The target is small ribosomal subunit protein bS6 from the PVC group.

Target sequence: MTSYDAMIILTLPVTEQTLEEKLDKIRAEIEKLGGTVGQITRLGRQSFARPLQKQDAGFYVLITFDMAPAKIVTLRERLKLNQDVFRAQVTLAAATPNEVAQKTVQPAPAKATNPA

Starting binder sequence: SAKIVNYEDELKDFYTYKPMVDTMEKFLSPEDTEEFKKVLNGELSEREAKRVLRKLYSLLEEKGRTGEFSDKDILKGKMVIFYILFELEQ

A model of the two together, with the target as the first chain:
Amino acid sequence: MTSYDAMIILTLPVTEQTLEEKLDKIRAEIEKLGGTVGQITRLGRQSFARPLQKQDAGFYVLITFDMAPAKIVTLRERLKLNQDVFRAQVTLAAATPNEVAQKTVQPAPAKATNPA
Amino acid sequence: SAKIVNYEDELKDFYTYKPMVDTMEKFLSPEDTEEFKKVLNGELSEREAKRVLRKLYSLLEEKGRTGEFSDKDILKGKMVIFYILFELEQ
Repeated sequence: MTSYDAMIILTLPVTEQTLEEKLDKIRAEIEKLGGTVGQITRLGRQSFARPLQKQDAGFYVLITFDMAPAKIVTLRERLKLNQDVFRAQVTLAAATPNEVAQKTVQPAPAKATNPA
Repeated sequence: SAKIVNYEDELKDFYTYKPMVDTMEKFLSPEDTEEFKKVLNGELSEREAKRVLRKLYSLLEEKGRTGEFSDKDILKGKMVIFYILFELEQ
């Protein structure tokens, strides 16, 4: 299992209720591939630097999740077929949150300091 | 169930060129900042630009783990990188 970030651009319009439905579908796709969704961050309507297919904005969502690396190609393909998803980018995140938490929570092993 | 966080109002208008440089500059050495500007100015091939952007994304992940920067600042940097990755794929 490896941590990933997906930036997903949803087609407009997006309302509060339709957002939940669209995010539930994406969550289900991740789970069908054995992944686990961590955090979903709403970034809202953002303009593109250049208009795409007569669209100049979309609704941005950042999703953190864990998934087997072998399944990422399949996830990208599933997202391309989702009519709610205009664009999606998936990138490798850092080490799993559990590994980061262990290193951060264990301050310079206090017991590894100079035992006299 | 996944935790949903809303940063909509805090990240408005991040996509303009000067705010993108200002956002990234705080994380970067002067040399990395100049390399980032080359990406924005179109001075690198697509392959080179992607390599730079993925390097900078890893740096943001590292800085997010240290707690040196707020979650908002790290997220804003990640958004800048993804925004440019989308532009490069056109």

Every structure and every effect on binding described here is a computed prediction, with nothing measured.

## E61M

The starting binder is the template, meaning the best design so far. Its E61, in the third helix, rests against target A93 and A94, near the likewise negative target D5. What does the uncharged mutation E61M do?

It is predicted to be deleterious. M61 meets target L92 and A93, while binder Y57, Y83 and F86 each give up an interaction. Relieving charge repulsion is apparently not enough on its own.

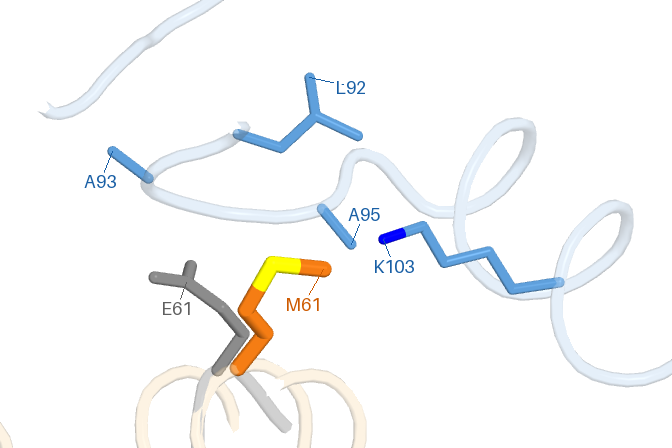
E61M near target L92, A93 and A95, with the old binder overlaid on the new pose, the old side chain gray, the new one orange and target residues blue. Throughout, dashed lines are the polar contacts of just the one model drawn; the text counts only contacts that most of the models share.

## Y83T

Binder Y83, in the fourth helix, leans on A49 in a target loop. How does the much smaller threonine of Y83T fare?

The predicted effect is neutral, and the template stays. T83 makes no lasting contact, but binder Y15 takes over at target A49, which may offset the loss.

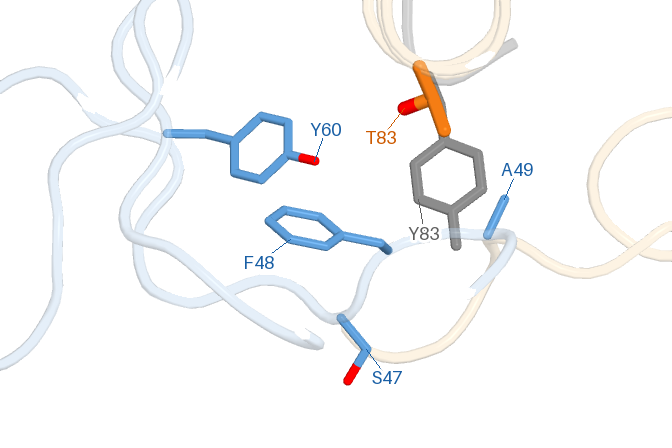
Y83T with target S47, F48, A49 and Y60.

## E89R

In the same helix, binder E89 forms a salt bridge with target R87 and a hydrogen bond with target Q89. What follows when E89R reverses its charge?

Predicted affinity decreases. The variant cannot be placed reliably on the target, so its contacts are unknown. Putting an arginine beside target R87 probably turns attraction into repulsion.

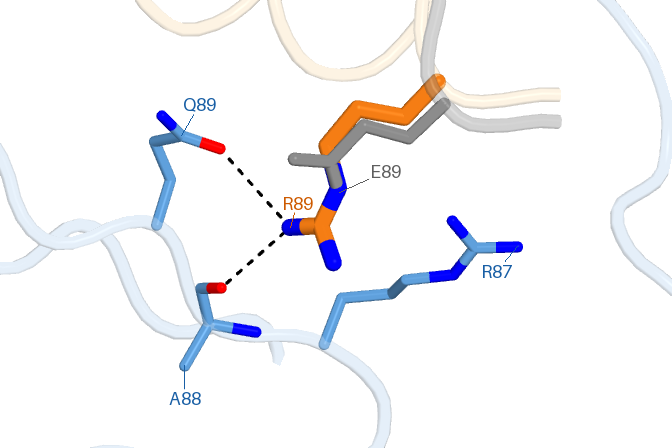
E89R with target R87, A88 and Q89.

## E61K

Binder E61 lies against target A93 and A94, with the acidic target D5 close by. How does the positive charge of E61K play out?

This mutation is expected to hurt. K61 touches only target A93 and forms no salt bridge with D5. Binder L75 also leaves target L43, and binder F86 loses its backbone hydrogen bond to target R87. The lysine seems to sacrifice contact without gaining a charged partner.

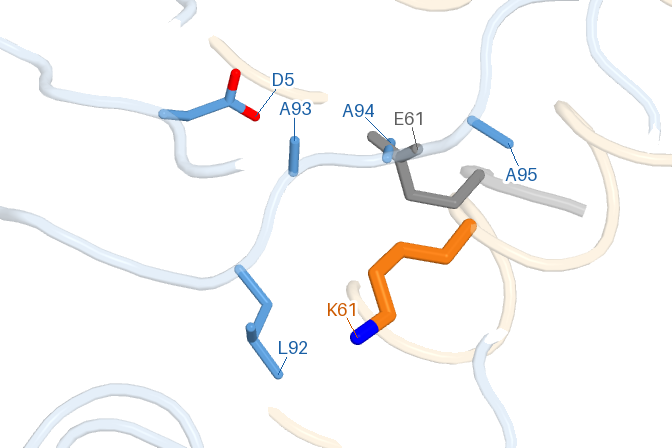
E61K with target D5, L92, A93, A94 and A95.

## E61R

Arginine reaches farther than lysine and offers more hydrogen bonds. What does E61R make of the binder glutamate's place beside target D5, A93 and A94?

It too is predicted to be deleterious, and the model gives no trustworthy arrangement of the complex. Taken with E61M and E61K, this suggests that long, flexible side chains suit the small target alanines poorly, charged or not.

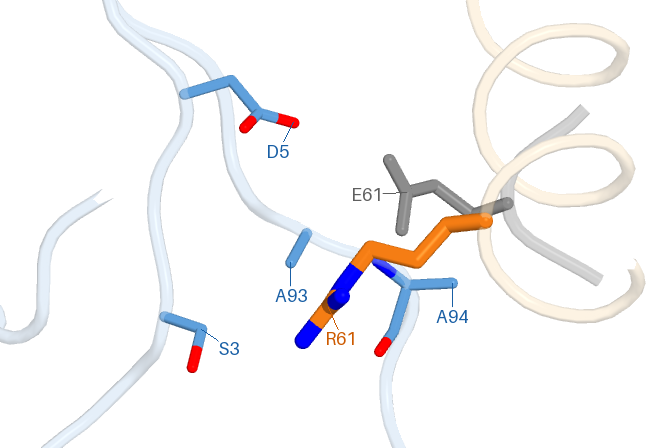
E61R with target S3, D5, A93 and A94.

## F82K

Binder F82, in the fourth helix, lies across the target's sheet, touching D5, M7, L62, Q89 and T91. What happens when F82K puts a lysine in this spot next to target D5?

Predicted affinity decreases sharply, and the binder's placement becomes uncertain. The ring probably covers the nonpolar target M7 and L62 in a way that a thin, charged chain cannot.

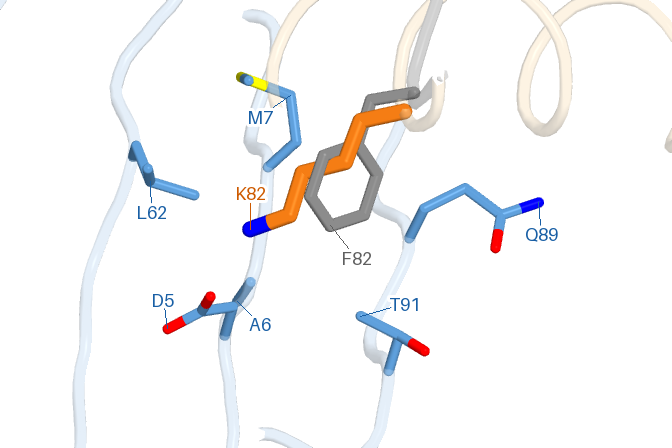
F82K, with the variant overlaid on the earlier pose, near target D5, A6, M7, L62, Q89 and T91.

## K3R and E61I

K3, in the binder's first strand, makes backbone hydrogen bonds with target G38 and I40, while binder E61 sits by target D5, A93 and A94. What do K3R and E61I do together?

The pair is predicted to be strongly beneficial, and this variant becomes the template. R3 keeps the same backbone bonds, and I61 lies along target A93, A94 and A95. Binder S58 gains a hydrogen bond to the target A95 backbone, binder Y15 reaches target F48, and binder L75 adds target T41.

A compact, branched, nonpolar side chain plausibly fits the alanines better than the longer ones did, while also removing the repulsion from D5. Neither mutation is tested alone, however, so the credit belongs to the pair.

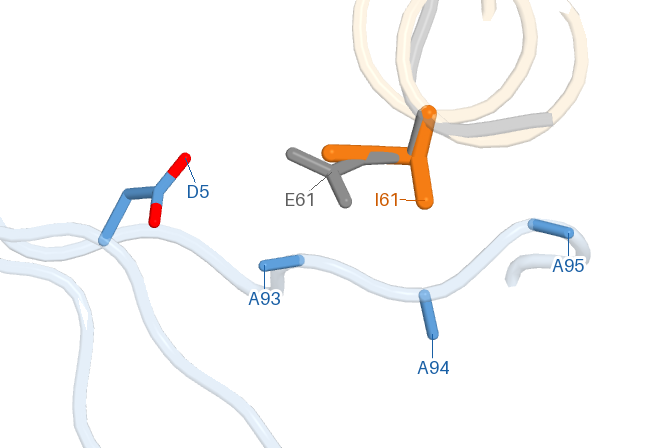
E61I, with the old binder overlaid on the new pose, near target D5, A93, A94 and A95.

## L11F

L11, in the loop after the binder's first strand, only grazes target L43 and Q46. What comes of the larger side chain in L11F?

A large drop in affinity is predicted. F11 does contact target L43 and makes a backbone hydrogen bond with target Q46, but the binder moves. Its R3 loses the bond to target G38, its Y15 leaves target F48, and its Y57 no longer rests on target D5. The ring may win local contact at the expense of the overall fit.

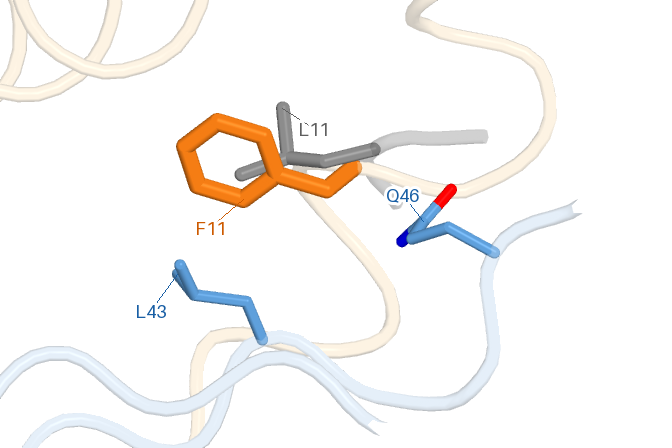
L11F with target L43 and Q46.

## L85T and F86Y

In the fourth helix, binder L85 touches target Q89. Binder F86 contacts target M7, I9, R87, A88 and Q89, with a backbone hydrogen bond to R87. How does the more polar pairing of L85T and F86Y compare?

Predicted affinity is about unchanged, so neither is kept. The binder repositions, with T85 hydrogen bonding to target Q89 and Y86 lying against target F48 and R87. Binder Y57 loses its hold on target D5, while binder F14 and Y15 engage target Q46. Gains and losses may cancel, and the two mutations' effects cannot be separated.

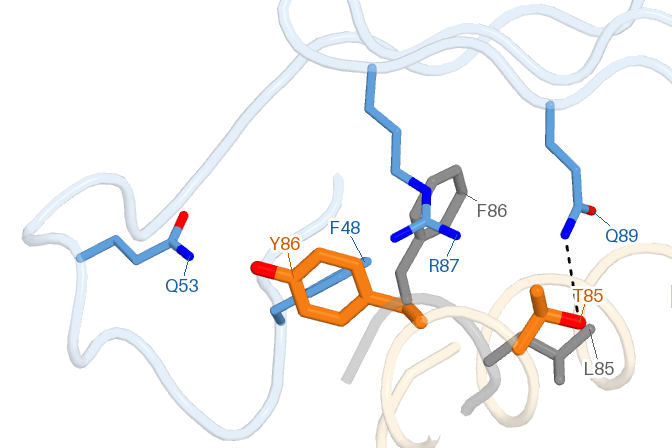
L85T and F86Y, with the old binder overlaid on the new pose, near target F48, Q53, R87 and Q89.

## Y7R and Y15M

Binder loop residue Y7 touches target T41 and pairs its backbone with target R42. Binder Y15, also in a loop, rests on target F48. What is the effect of replacing both rings through Y7R and Y15M?

The variant is predicted to be neutral and is not adopted. R7 and M15 preserve those same interactions. Backbone pairing can survive a side-chain swap, and methionine still offers a nonpolar surface, which may explain the tolerance.

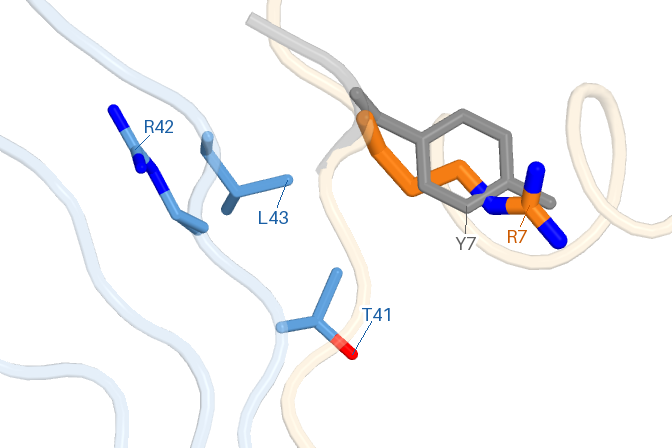
Y7R with target T41, R42 and L43.

## L75I

Binder L75, in the fourth helix, nestles against T41 and L43 on a target strand. Does it matter that L75I moves the side chain's branch point?

The change is expected to hurt. I75 contacts target L62 instead, and the binder settles differently, losing the hydrogen bond from its S58 to target A95 and the contact of its Y15 with target F48. Shape seems to count here, since the two residues are equally large and similarly nonpolar.

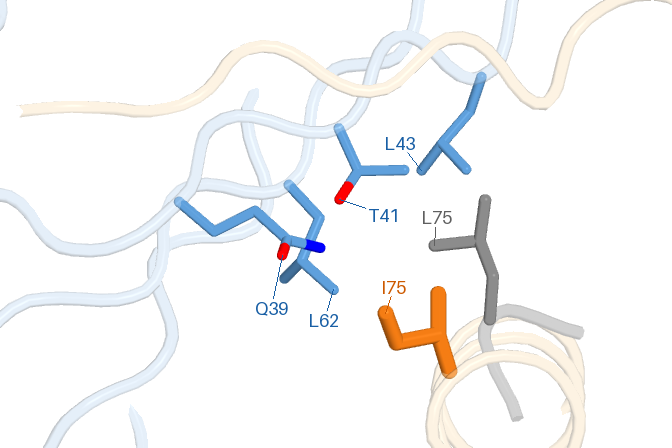
L75I with target Q39, T41, L43 and L62.

## F27L

F27, in the binder's first helix, has no persistent contact with the target. What does shrinking it with F27L do?

The prediction is neutral, leaving the template as it is. L27 also stays clear of the target. Binder S58 loses its bond to target A95 and binder L75 leaves target T41, suggesting that neither interaction is decisive.

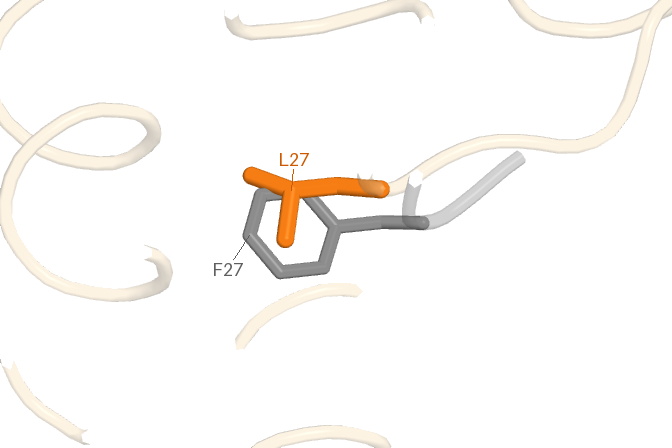
F27L, with no target residue near enough to be drawn.

## L85V

Binder L85 rests against Q89 on the target's sheet. How does the shorter valine of L85V perform?

Predicted affinity falls. V85 has no stable target contact, and as the binder shifts, its Y57 parts from target D5 and its Y15 from target F48. Valine may be too short to reach Q89 by nonpolar contact, and it lacks the hydroxyl with which the similarly sized threonine bonded to that residue.

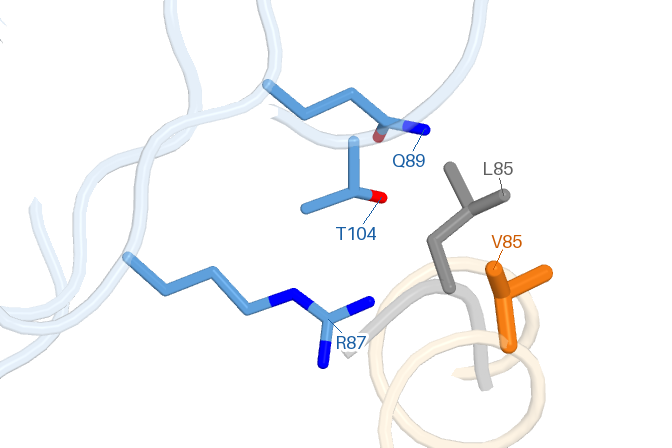
L85V with target R87, Q89 and T104.

## D9N

D9, in the loop following the binder's first strand, makes no consistent contact with the target. What happens when D9N removes its charge?

The mutation is predicted to be beneficial, and it joins K3R and E61I in the template. N9 does not engage the target either, so the contacts do not explain the gain. An effect on loop shape or longer-range electrostatics is possible.

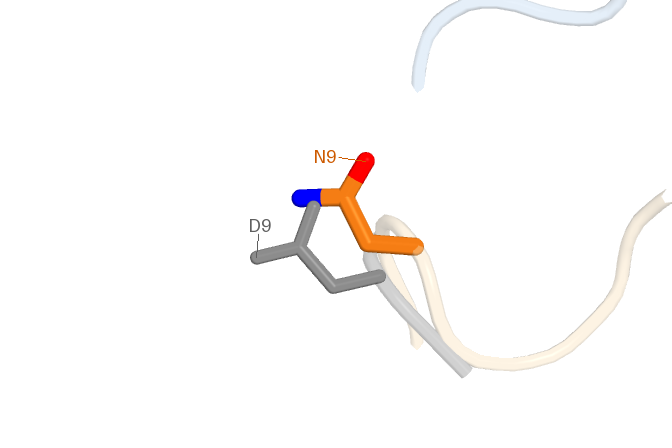
D9N, with no target residue near enough to be drawn.

## F86M

Binder F86 spans target M7, I9, R87, A88 and Q89 and bonds to R87 through the backbone. How does the flexible, still nonpolar side chain of F86M serve here?

It is expected to hurt badly. M86 retains contact only with target I9 and R87, and the backbone bond is gone, as is one between binder L11 and target Q46. A broad ring probably matters, consistent with tyrosine being tolerated alongside L85T.

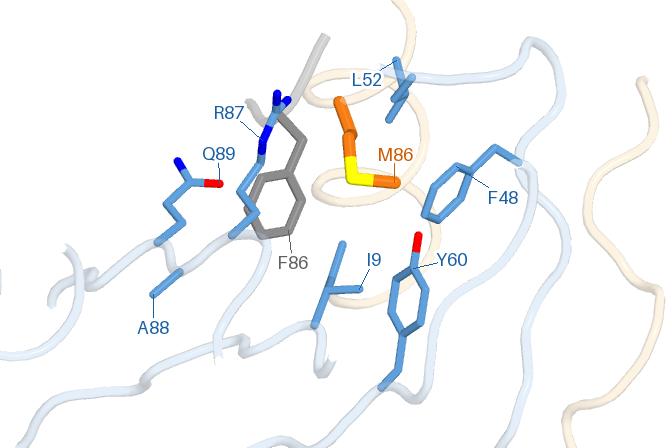
F86M with target I9, F48, L52, Y60, R87, A88 and Q89.

## Y57M

Y57, in the binder's third helix, hydrogen bonds to target D5 and lies against D5, T91 and A93. What does Y57M do to this corner?

Predicted affinity decreases steeply. M57 finds no lasting partner and the binder is displaced, its I61 leaving target A93 and A94 and its F82 leaving target D5. The tyrosine probably braces its neighbors. Since the L85T and F86Y variant lost the D5 bond at no net cost, that bond may be only part of the reason.

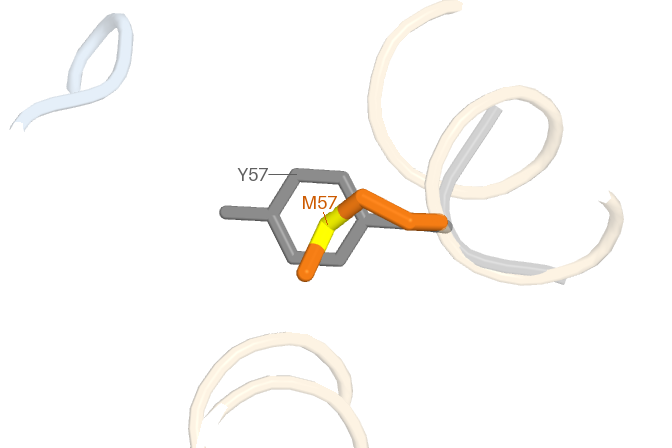
Y57M, with the old binder overlaid on the new pose and no target residue near enough to be drawn.

## What the predictions favor

The best design carries K3R, D9N and E61I and is predicted to bind far better than the starting binder.

Final binder sequence: SARIVNYENELKDFYTYKPMVDTMEKFLSPEDTEEFKKVLNGELSEREAKRVLRKLYSLLIEKGRTGEFSDKDILKGKMVIFYILFELEQ

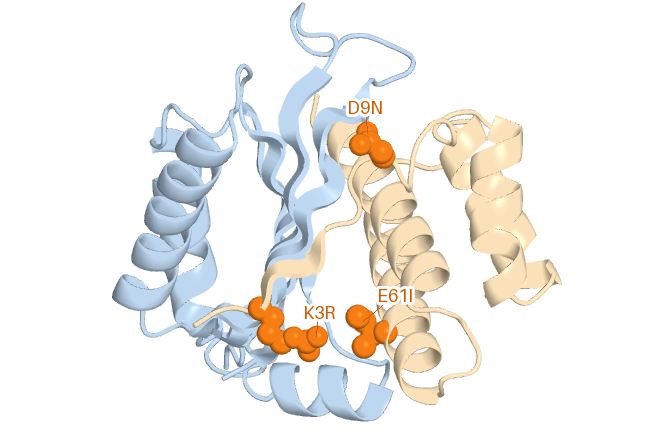
The final complex, with the target pale blue, the binder pale orange and side chains that differ from the start as orange spheres.

The modelled interface pairs the backbone of binder R3, V5, Y7 and E8 with target G38, I40 and R42, and side chains at binder positions 3 and 7 appear to have some freedom. Binder helices cover the target's sheet, where the predictions favor aromatic rings: Y57 by target D5 and T91, F82 over target M7 and L62, and F86 by target M7, I9 and R87. Leucine is preferred at binder position 75, against target L43, and at 85, against target Q89.

Beside target A93 and A94, the favored residue at binder position 61 is the compact isoleucine, though it is tested only with R3. Glutamate is favored over arginine at binder position 89, near target R87 and Q89, and asparagine over aspartate at 9. Binder positions 15, 27 and 83 tolerate the changes tried.

The predictions argue against trading the rings at binder positions 57, 82 and 86 for flexible chains, placing methionine, lysine or arginine at 61, adding bulk at 11, and swapping leucine for isoleucine at 75 or valine at 85.